The target is a bacterial C4-type zinc ribbon domain-containing protein.

Target sequence: MIQPQTELLVALNHLELMIHEATDEAPKLKAMGFKIDGLEQLQKAQADLEKQLEPAILKQYHRLRQRNGRPVVPVINGNCCGCYIKIPTAQASDAQKNQTLATCGNCGRFLYWPSE

Starting nanobody, numbered sequentially along the chain, as is the target: QVQLVESGGGLVQAGGSLRLSCTASGRTSILNSMAWFRQAPGKERDRVSAIDLGDGSTWYHDSVKGRFTISRDNAKNTVYLQMNSLKPEDTAVYYCAAGVQGMIYTDDDYDYWGQGTQVTVSS

Here is the predicted structure of the unmutated complex.
Amino acid sequence: MIQPQTELLVALNHLELMIHEATDEAPKLKAMGFKIDGLEQLQKAQADLEKQLEPAILKQYHRLRQRNGRPVVPVINGNCCGCYIKIPTAQASDAQKNQTLATCGNCGRFLYWPSE
Amino acid sequence: QVQLVESGGGLVQAGGSLRLSCTASGRTSILNSMAWFRQAPGKERDRVSAIDLGDGSTWYHDSVKGRFTISRDNAKNTVYLQMNSLKPEDTAVYYCAAGVQGMIYTDDDYDYWGQGTQVTVSS
Repeated sequence: MIQPQTELLVALNHLELMIHEATDEAPKLKAMGFKIDGLEQLQKAQADLEKQLEPAILKQYHRLRQRNGRPVVPVINGNCCGCYIKIPTAQASDAQKNQTLATCGNCGRFLYWPSE
Repeated sequence: QVQLVESGGGLVQAGGSLRLSCTASGRTSILNSMAWFRQAPGKERDRVSAIDLGDGSTWYHDSVKGRFTISRDNAKNTVYLQMNSLKPEDTAVYYCAAGVQGMIYTDDDYDYWGQGTQVTVSS
């Protein structure tokens, strides 16, 4: 099972990527005939997600985003996909069993384990 | 929301020992580090010791190395500071702090703080 705050962080990260595409690529997409109708809805969803995050977690998310650009990353084959160090198996076990919020000891990014 | 409550402070003679406890309650599953700070009258608040809740690594200020030991009990969401060979210079209000980042990435800007407990070491 995934920690609820981690779940919100993954969703927020995806939403910010969608907002980035809608804002920076809007002229190109519009010229190609695509409609960009959902930006206001995406920004509203972002605000709603940020309200559900602990303020301390949101602060750290934004700090990481500014610093590294990838604040939330998966653990694949035991490795942090942000900096590629091995994540201790005890930390992985604790996050799964106790639904603890996990961060990488080397790069500080938030970690999640994709569905088993 | 996370709340931290310290206990175990008091008056002790030089050379004596005290054990401080800090119990976290609320949304404690988001915590990745905890630390003890102290503030003596007229001085700035300084980090005394810290522990990473993920990998268990610890850090100690040079002034307390060999005398103080930080530890934790995950079943109770409690961290301890065992203070041995106490000196009058250790007299301070001791604060528990907790953060959502691991110990290495938590500067002295911790996210949650307790109210403090007084430790007084008499000569």

All structures and binding effects here are predicted, not measured, and could be mistaken.

## Trial 1: positions 29 and 32

In silico, changing serine 29 to arginine and asparagine 32 to alanine lowers affinity relative to the starting design. In the binder's CDR1 loop, Ser29 hydrogen-bonds to target Gln3, rests against Thr100 and pairs backbone to backbone with Leu101, whose backbone also bonds to binder Asn32. Arginine adds bulk and alanine removes a polar group, but the variant cannot be placed reliably, and their effects are inseparable.

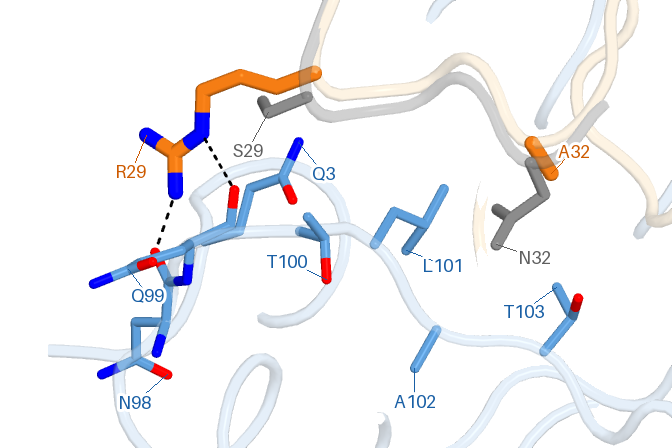
Serine 29 to arginine and asparagine 32 to alanine near target Gln3 and Leu101, with old side chains gray, new ones orange and target residues blue. Each close-up shows one of several predicted models, with close polar atoms joined by dashes; the text counts only contacts that most of the models share.

## Trial 2: positions 30, 105 and 111

Introduce isoleucine 30 to asparagine, tyrosine 105 to arginine and aspartate 111 to threonine, and predicted binding declines. Binder Ile30 lies against target Glu54, Ile57 and Leu101. In CDR3, Tyr105 bonds to the backbone of target Asn106 and Cys107, while Asp111 forms a salt bridge with target Lys59. Losing hydrophobic contact or charge pairing could matter, but no dependable pose emerges.

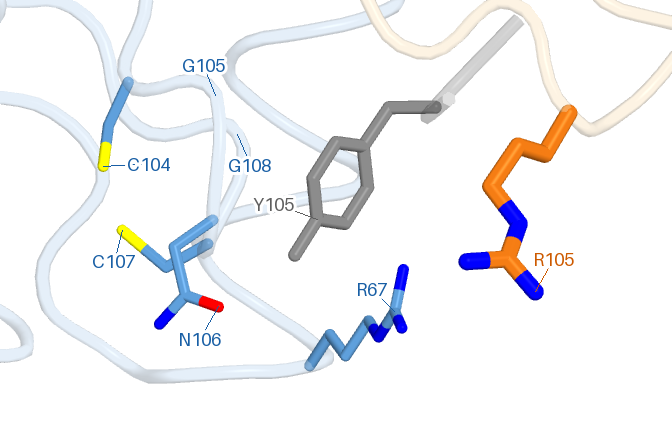
Tyrosine 105 to arginine, overlaid on the earlier pose, near target Asn106 and Cys107.

## Trial 3: position 29

Serine 29 to aspartate: predicted binding holds steady, and the starting design is retained. Binder Asp29 keeps the backbone pairing with target Leu101 but loses the contacts with Gln3 and Thr100. A new bond from the backbone of binder Gly102 to target Thr103 may compensate.

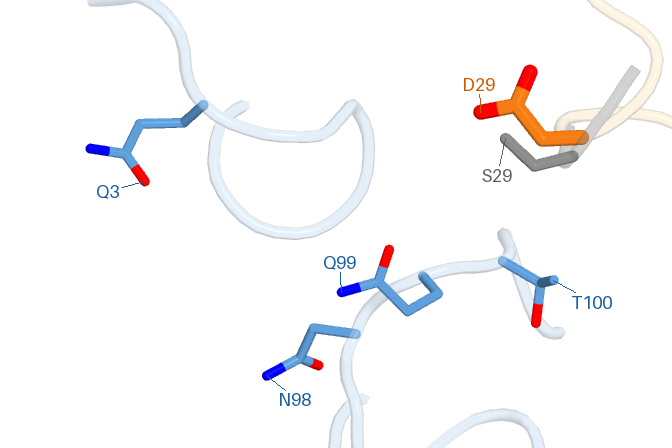
Serine 29 to aspartate near target Gln3 and Thr100.

## Trial 4: positions 27 and 29

For the variant with arginine 27 to lysine and serine 29 to asparagine, modelled binding improves greatly, making it the best design so far. Binder Lys27 preserves the salt bridge to target Glu54 but no longer touches Gln5. Binder Asn29 keeps serine's contacts and adds hydrogen bonds to the backbone of target Asn98 and Gln99. Its longer reach and donor amide plausibly explain the gain, although neither substitution is tested alone.

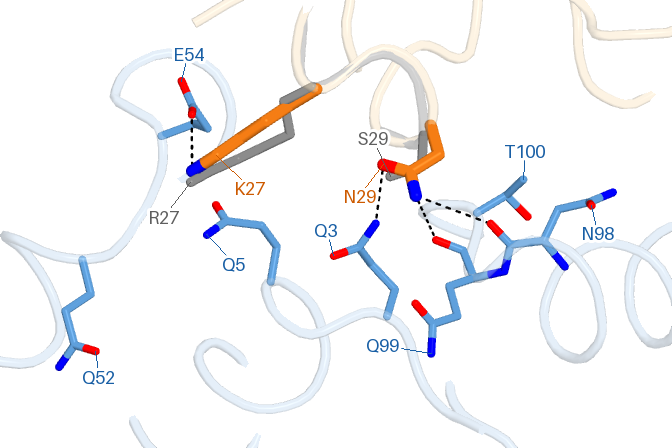
Arginine 27 to lysine and serine 29 to asparagine near target Glu54, Asn98 and Gln99.

## Trial 5: positions 29 and 100

With asparagine 29 to aspartate and valine 100 to leucine in place, the binder is predicted to fall far short of the best design so far. Binder Asp29 loses the backbone bonds to target Asn98 and Gln99, consistent with a carboxylate being unable to donate hydrogen bonds. Binder Leu100 touches target Ala56 and Ile57, as valine does. Elsewhere in CDR3, Tyr105 loses its hydrogen bonds while Gly102 and Met103 gain contacts, so the cause may extend beyond position 29.

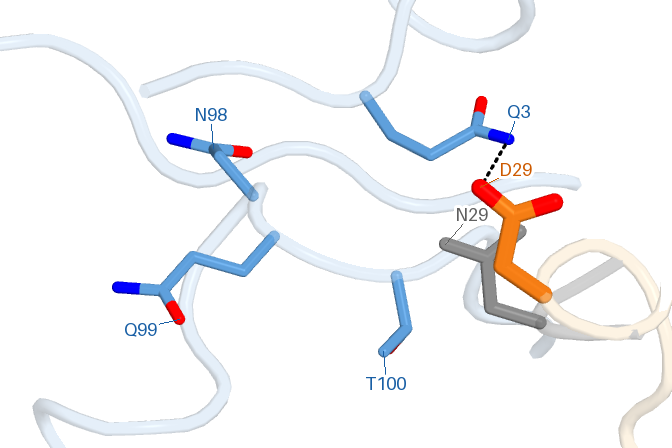
Asparagine 29 to aspartate near target Gln3, Asn98 and Gln99.

## Trial 6: positions 29 and 32

After changing asparagine 29 to leucine and asparagine 32 to tyrosine, computed engagement of the target wanes sharply, and the pose is uncertain. Both binder amides bond to the target backbone between Asn98 and Leu101. Leucine's side chain cannot do this, and tyrosine's hydroxyl may lie too far out.

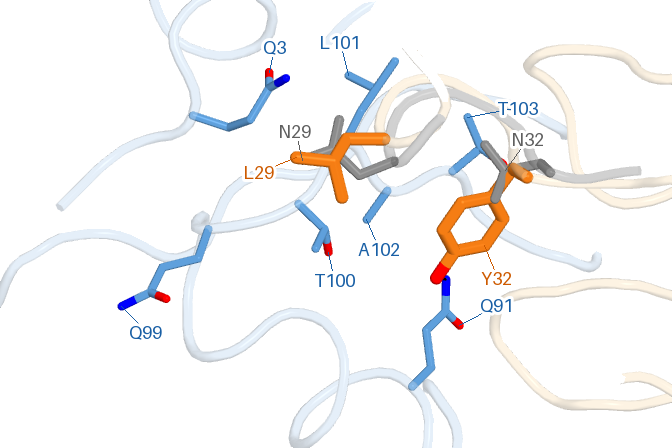
Asparagine 29 to leucine and asparagine 32 to tyrosine near target Gln99 and Leu101.

## Trial 7: position 32

In silico, asparagine 32 to leucine alone reduces affinity steeply, leaving no credible pose. Leucine is similar in size but nonpolar, which suggests that the binder depends on the amide's hydrogen bond to the backbone of target Leu101.

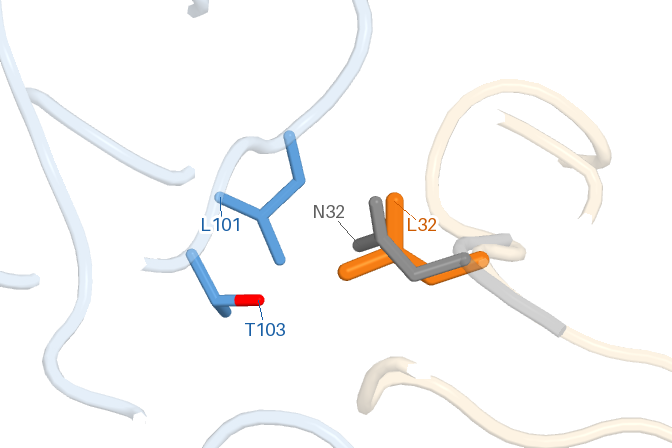
Asparagine 32 to leucine near target Leu101 and Thr103.

## Trial 8: position 32

Introduce asparagine 32 to histidine, and the result is a large decline in predicted binding, with the complex unresolved. Histidine can form hydrogen bonds, so polarity alone seems insufficient. Meeting the backbone of target Leu101 probably requires the size and geometry of asparagine.

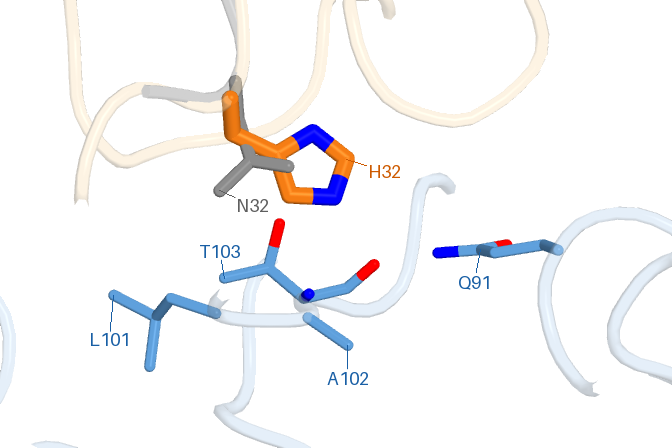
Asparagine 32 to histidine near target Leu101, Ala102 and Thr103.

## Trial 9: positions 32, 105 and 111

Asparagine 32 to phenylalanine, tyrosine 105 to serine and aspartate 111 to isoleucine: modelled binding deteriorates markedly, with no trustworthy placement. The substitutions remove the amide bonded to target Leu101, the ring lying along target Asn106 to Gly108, and a charge beside target Ala56. The preceding trials suggest that losing binder Asn32 could suffice.

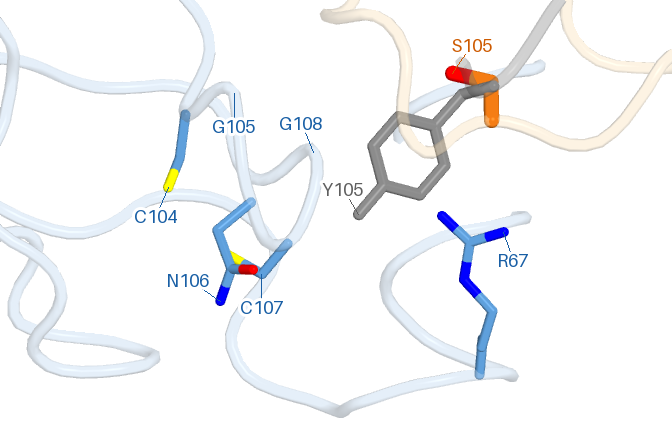
Tyrosine 105 to serine near target Asn106, Cys107 and Gly108.

## Trial 10: positions 109 and 112

For the variant with aspartate 109 to asparagine and tyrosine 112 to leucine, predicted binding deteriorates severely. Binder Asp109 forms salt bridges with target Lys59 and Arg63, which a neutral amide cannot reproduce. Binder Tyr112 covers target Ala56 with a broader surface than leucine offers. Either loss may contribute, as the new pose is too uncertain to interpret.

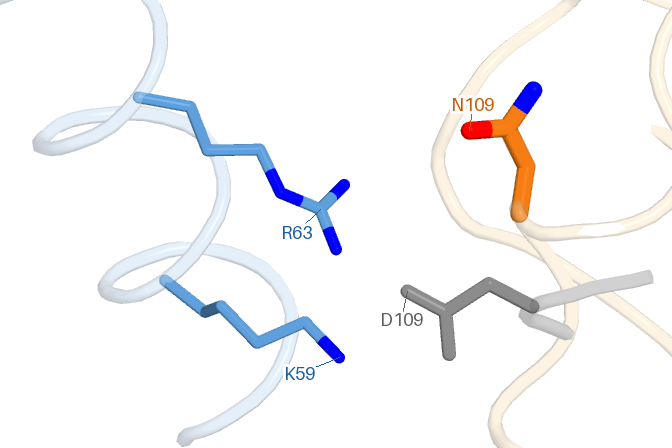
Aspartate 109 to asparagine, overlaid on the earlier pose, near target Lys59 and Arg63.

## Trial 11: position 101

With glutamine 101 to serine in place, the binder is predicted to outbind the best design so far, and replaces it. Binder Gln101 lies against target Gln60, whereas serine only grazes Gln60, Arg63 and Thr103. Binder Asn32 gains contact with target Ala102 and hydrogen bonds to both the backbone and side chain of target Thr103, while binder Tyr105 loses its bonds to Asn106 and Cys107. The smaller residue may let CDR1 settle closer to the target.

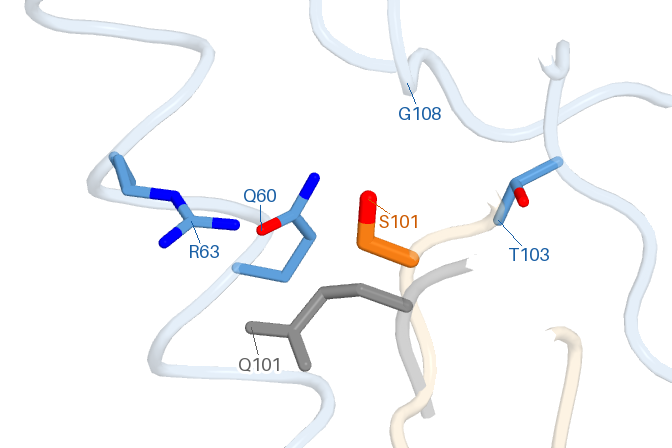
Glutamine 101 to serine near target Gln60, Arg63 and Thr103.

## Trial 12: positions 27, 52 and 112

After changing lysine 27 to arginine, aspartate 52 to asparagine and tyrosine 112 to tryptophan, computed engagement strengthens, and all three are carried forward. Binder Arg27 keeps the salt bridge to target Glu54 and regains contact with Gln5. In CDR2, Asn52 only brushes target Gly105, as aspartate does. Binder Trp112 sets a larger ring against target Ala56. These modest contact changes do not reveal which substitution helps.

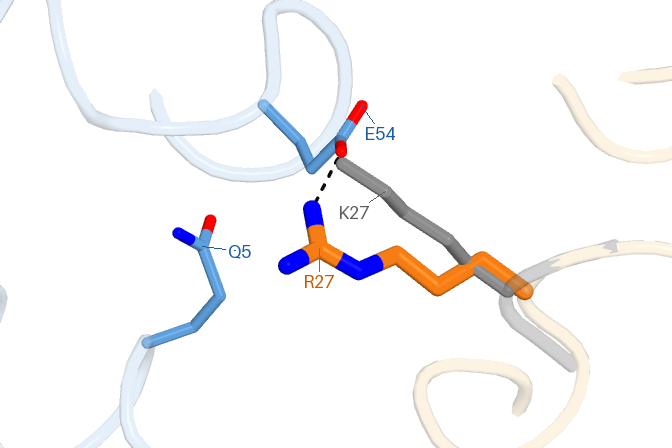
Lysine 27 to arginine near target Gln5 and Glu54.

## Trial 13: positions 32, 54 and 103

In silico, asparagine 32 to arginine, glycine 54 to asparagine and methionine 103 to leucine together cause a large drop in affinity, without a reliable pose. Binder Gly54 is marginally in contact with target Gln91, and binder Met103 rests on target Cys107 and Gly108. Arginine is probably too long to reproduce the bonds from binder Asn32 to target Leu101 and Thr103, though the other substitutions may also contribute.

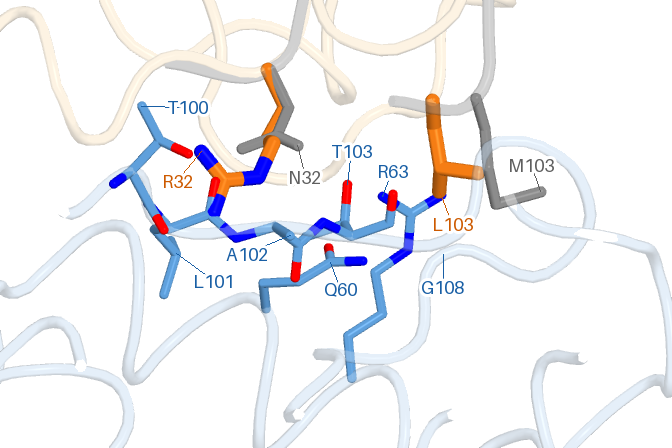
Asparagine 32 to arginine and methionine 103 to leucine, overlaid on the earlier pose, near target Leu101, Thr103 and Gly108.

## Trial 14: positions 32 and 54

Introduce asparagine 32 to phenylalanine and glycine 54 to methionine, and predicted binding falls steeply. Binder Phe32 lies against target Leu101, Ala102 and Thr103 but makes none of asparagine's hydrogen bonds. Binder Asn29 also loses its backbone pairing with Leu101. Binder Met54 reaches target Gln91, and binder Asp111 regains its salt bridge to Lys59, yet these gains apparently cannot replace the polar network.

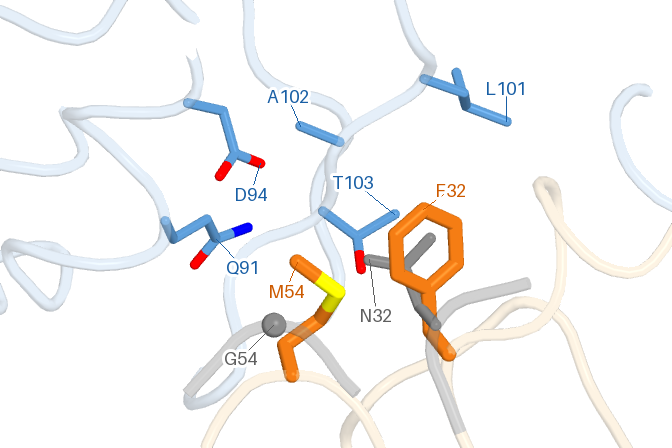
Asparagine 32 to phenylalanine and glycine 54 to methionine near target Gln91, Leu101 and Thr103.

## Trial 15: positions 29, 30 and 102

Asparagine 29 to isoleucine, isoleucine 30 to valine and glycine 102 to arginine: modelled binding is far weaker than for the best design so far, and the arrangement is uncertain. The substitutions remove the amide bonded to target Gln99, shorten the side chain against target Ile57 and Leu101, and add bulk where the binder backbone meets target Thr103. Any of them could be responsible.

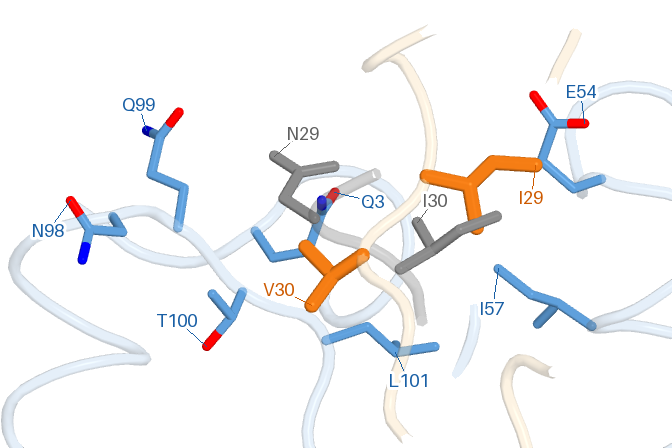
Asparagine 29 to isoleucine and isoleucine 30 to valine, overlaid on the earlier pose, near target Ile57, Gln99 and Leu101.

## Trial 16: position 102

For the glycine 102 to phenylalanine variant, predicted binding deteriorates greatly, and no convincing pose is found. Binder Gly102 bonds to target Thr103 through its backbone. That close approach may leave no room for a large side chain, or may need a conformation that favors glycine.

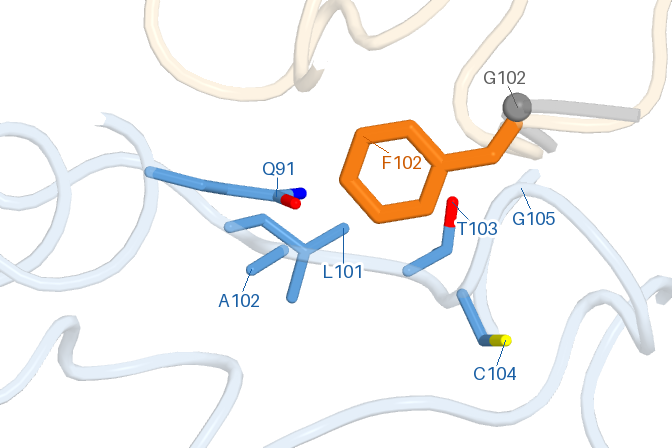
Glycine 102 to phenylalanine, overlaid on the earlier pose, near target Thr103, Cys104 and Gly105.

## Design and interface preferences

The best design overall comes from trial 12. It has a confidently modelled interface and is predicted to bind far better than the starting design, from which it differs by Asn29, Asn52, Ser101 and Trp112.

Final sequence: QVQLVESGGGLVQAGGSLRLSCTASGRTNILNSMAWFRQAPGKERDRVSAINLGDGSTWYHDSVKGRFTISRDNAKNTVYLQMNSLKPEDTAVYYCAAGVSGMIYTDDDYDWWGQGTQVTVSS

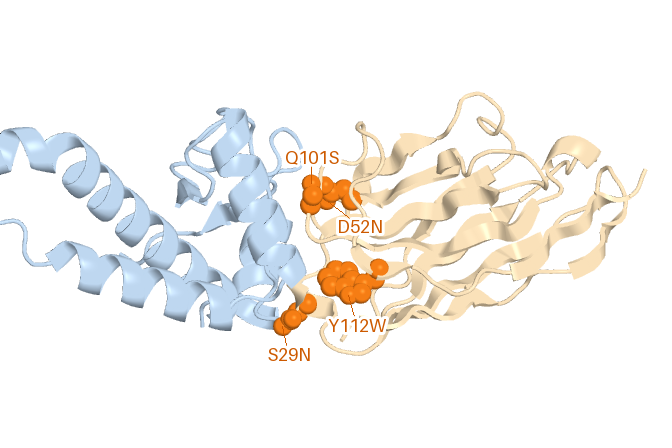
The final complex, with the target pale blue, the binder pale orange and side chains that differ from the start as orange spheres.

Above all, the predictions favor compact hydrogen-bonding side chains along the target loop from Gln99 to Thr103. Asparagine is preferred at binder position 32, where every variant carrying a replacement fares worse, and appears best at 29. In CDR3, the predictions favor a small serine at 101 and glycine at 102, whose backbone meets target Thr103.

Support for the other positions is weaker, because they change only in combination. The favored design has a positive charge at binder position 27 for target Glu54 and a negative charge at 109 for target Arg63. It places hydrophobic Ile30 against target Ile57 and Leu101, Met103 against target Cys107 and Gly108, and Val100 and aromatic Trp112 against target Ala56.

The predictions argue against adding bulk at binder position 102 or trading the CDR1 amides for nonpolar, aromatic or charged side chains, even where a replacement still touches the target.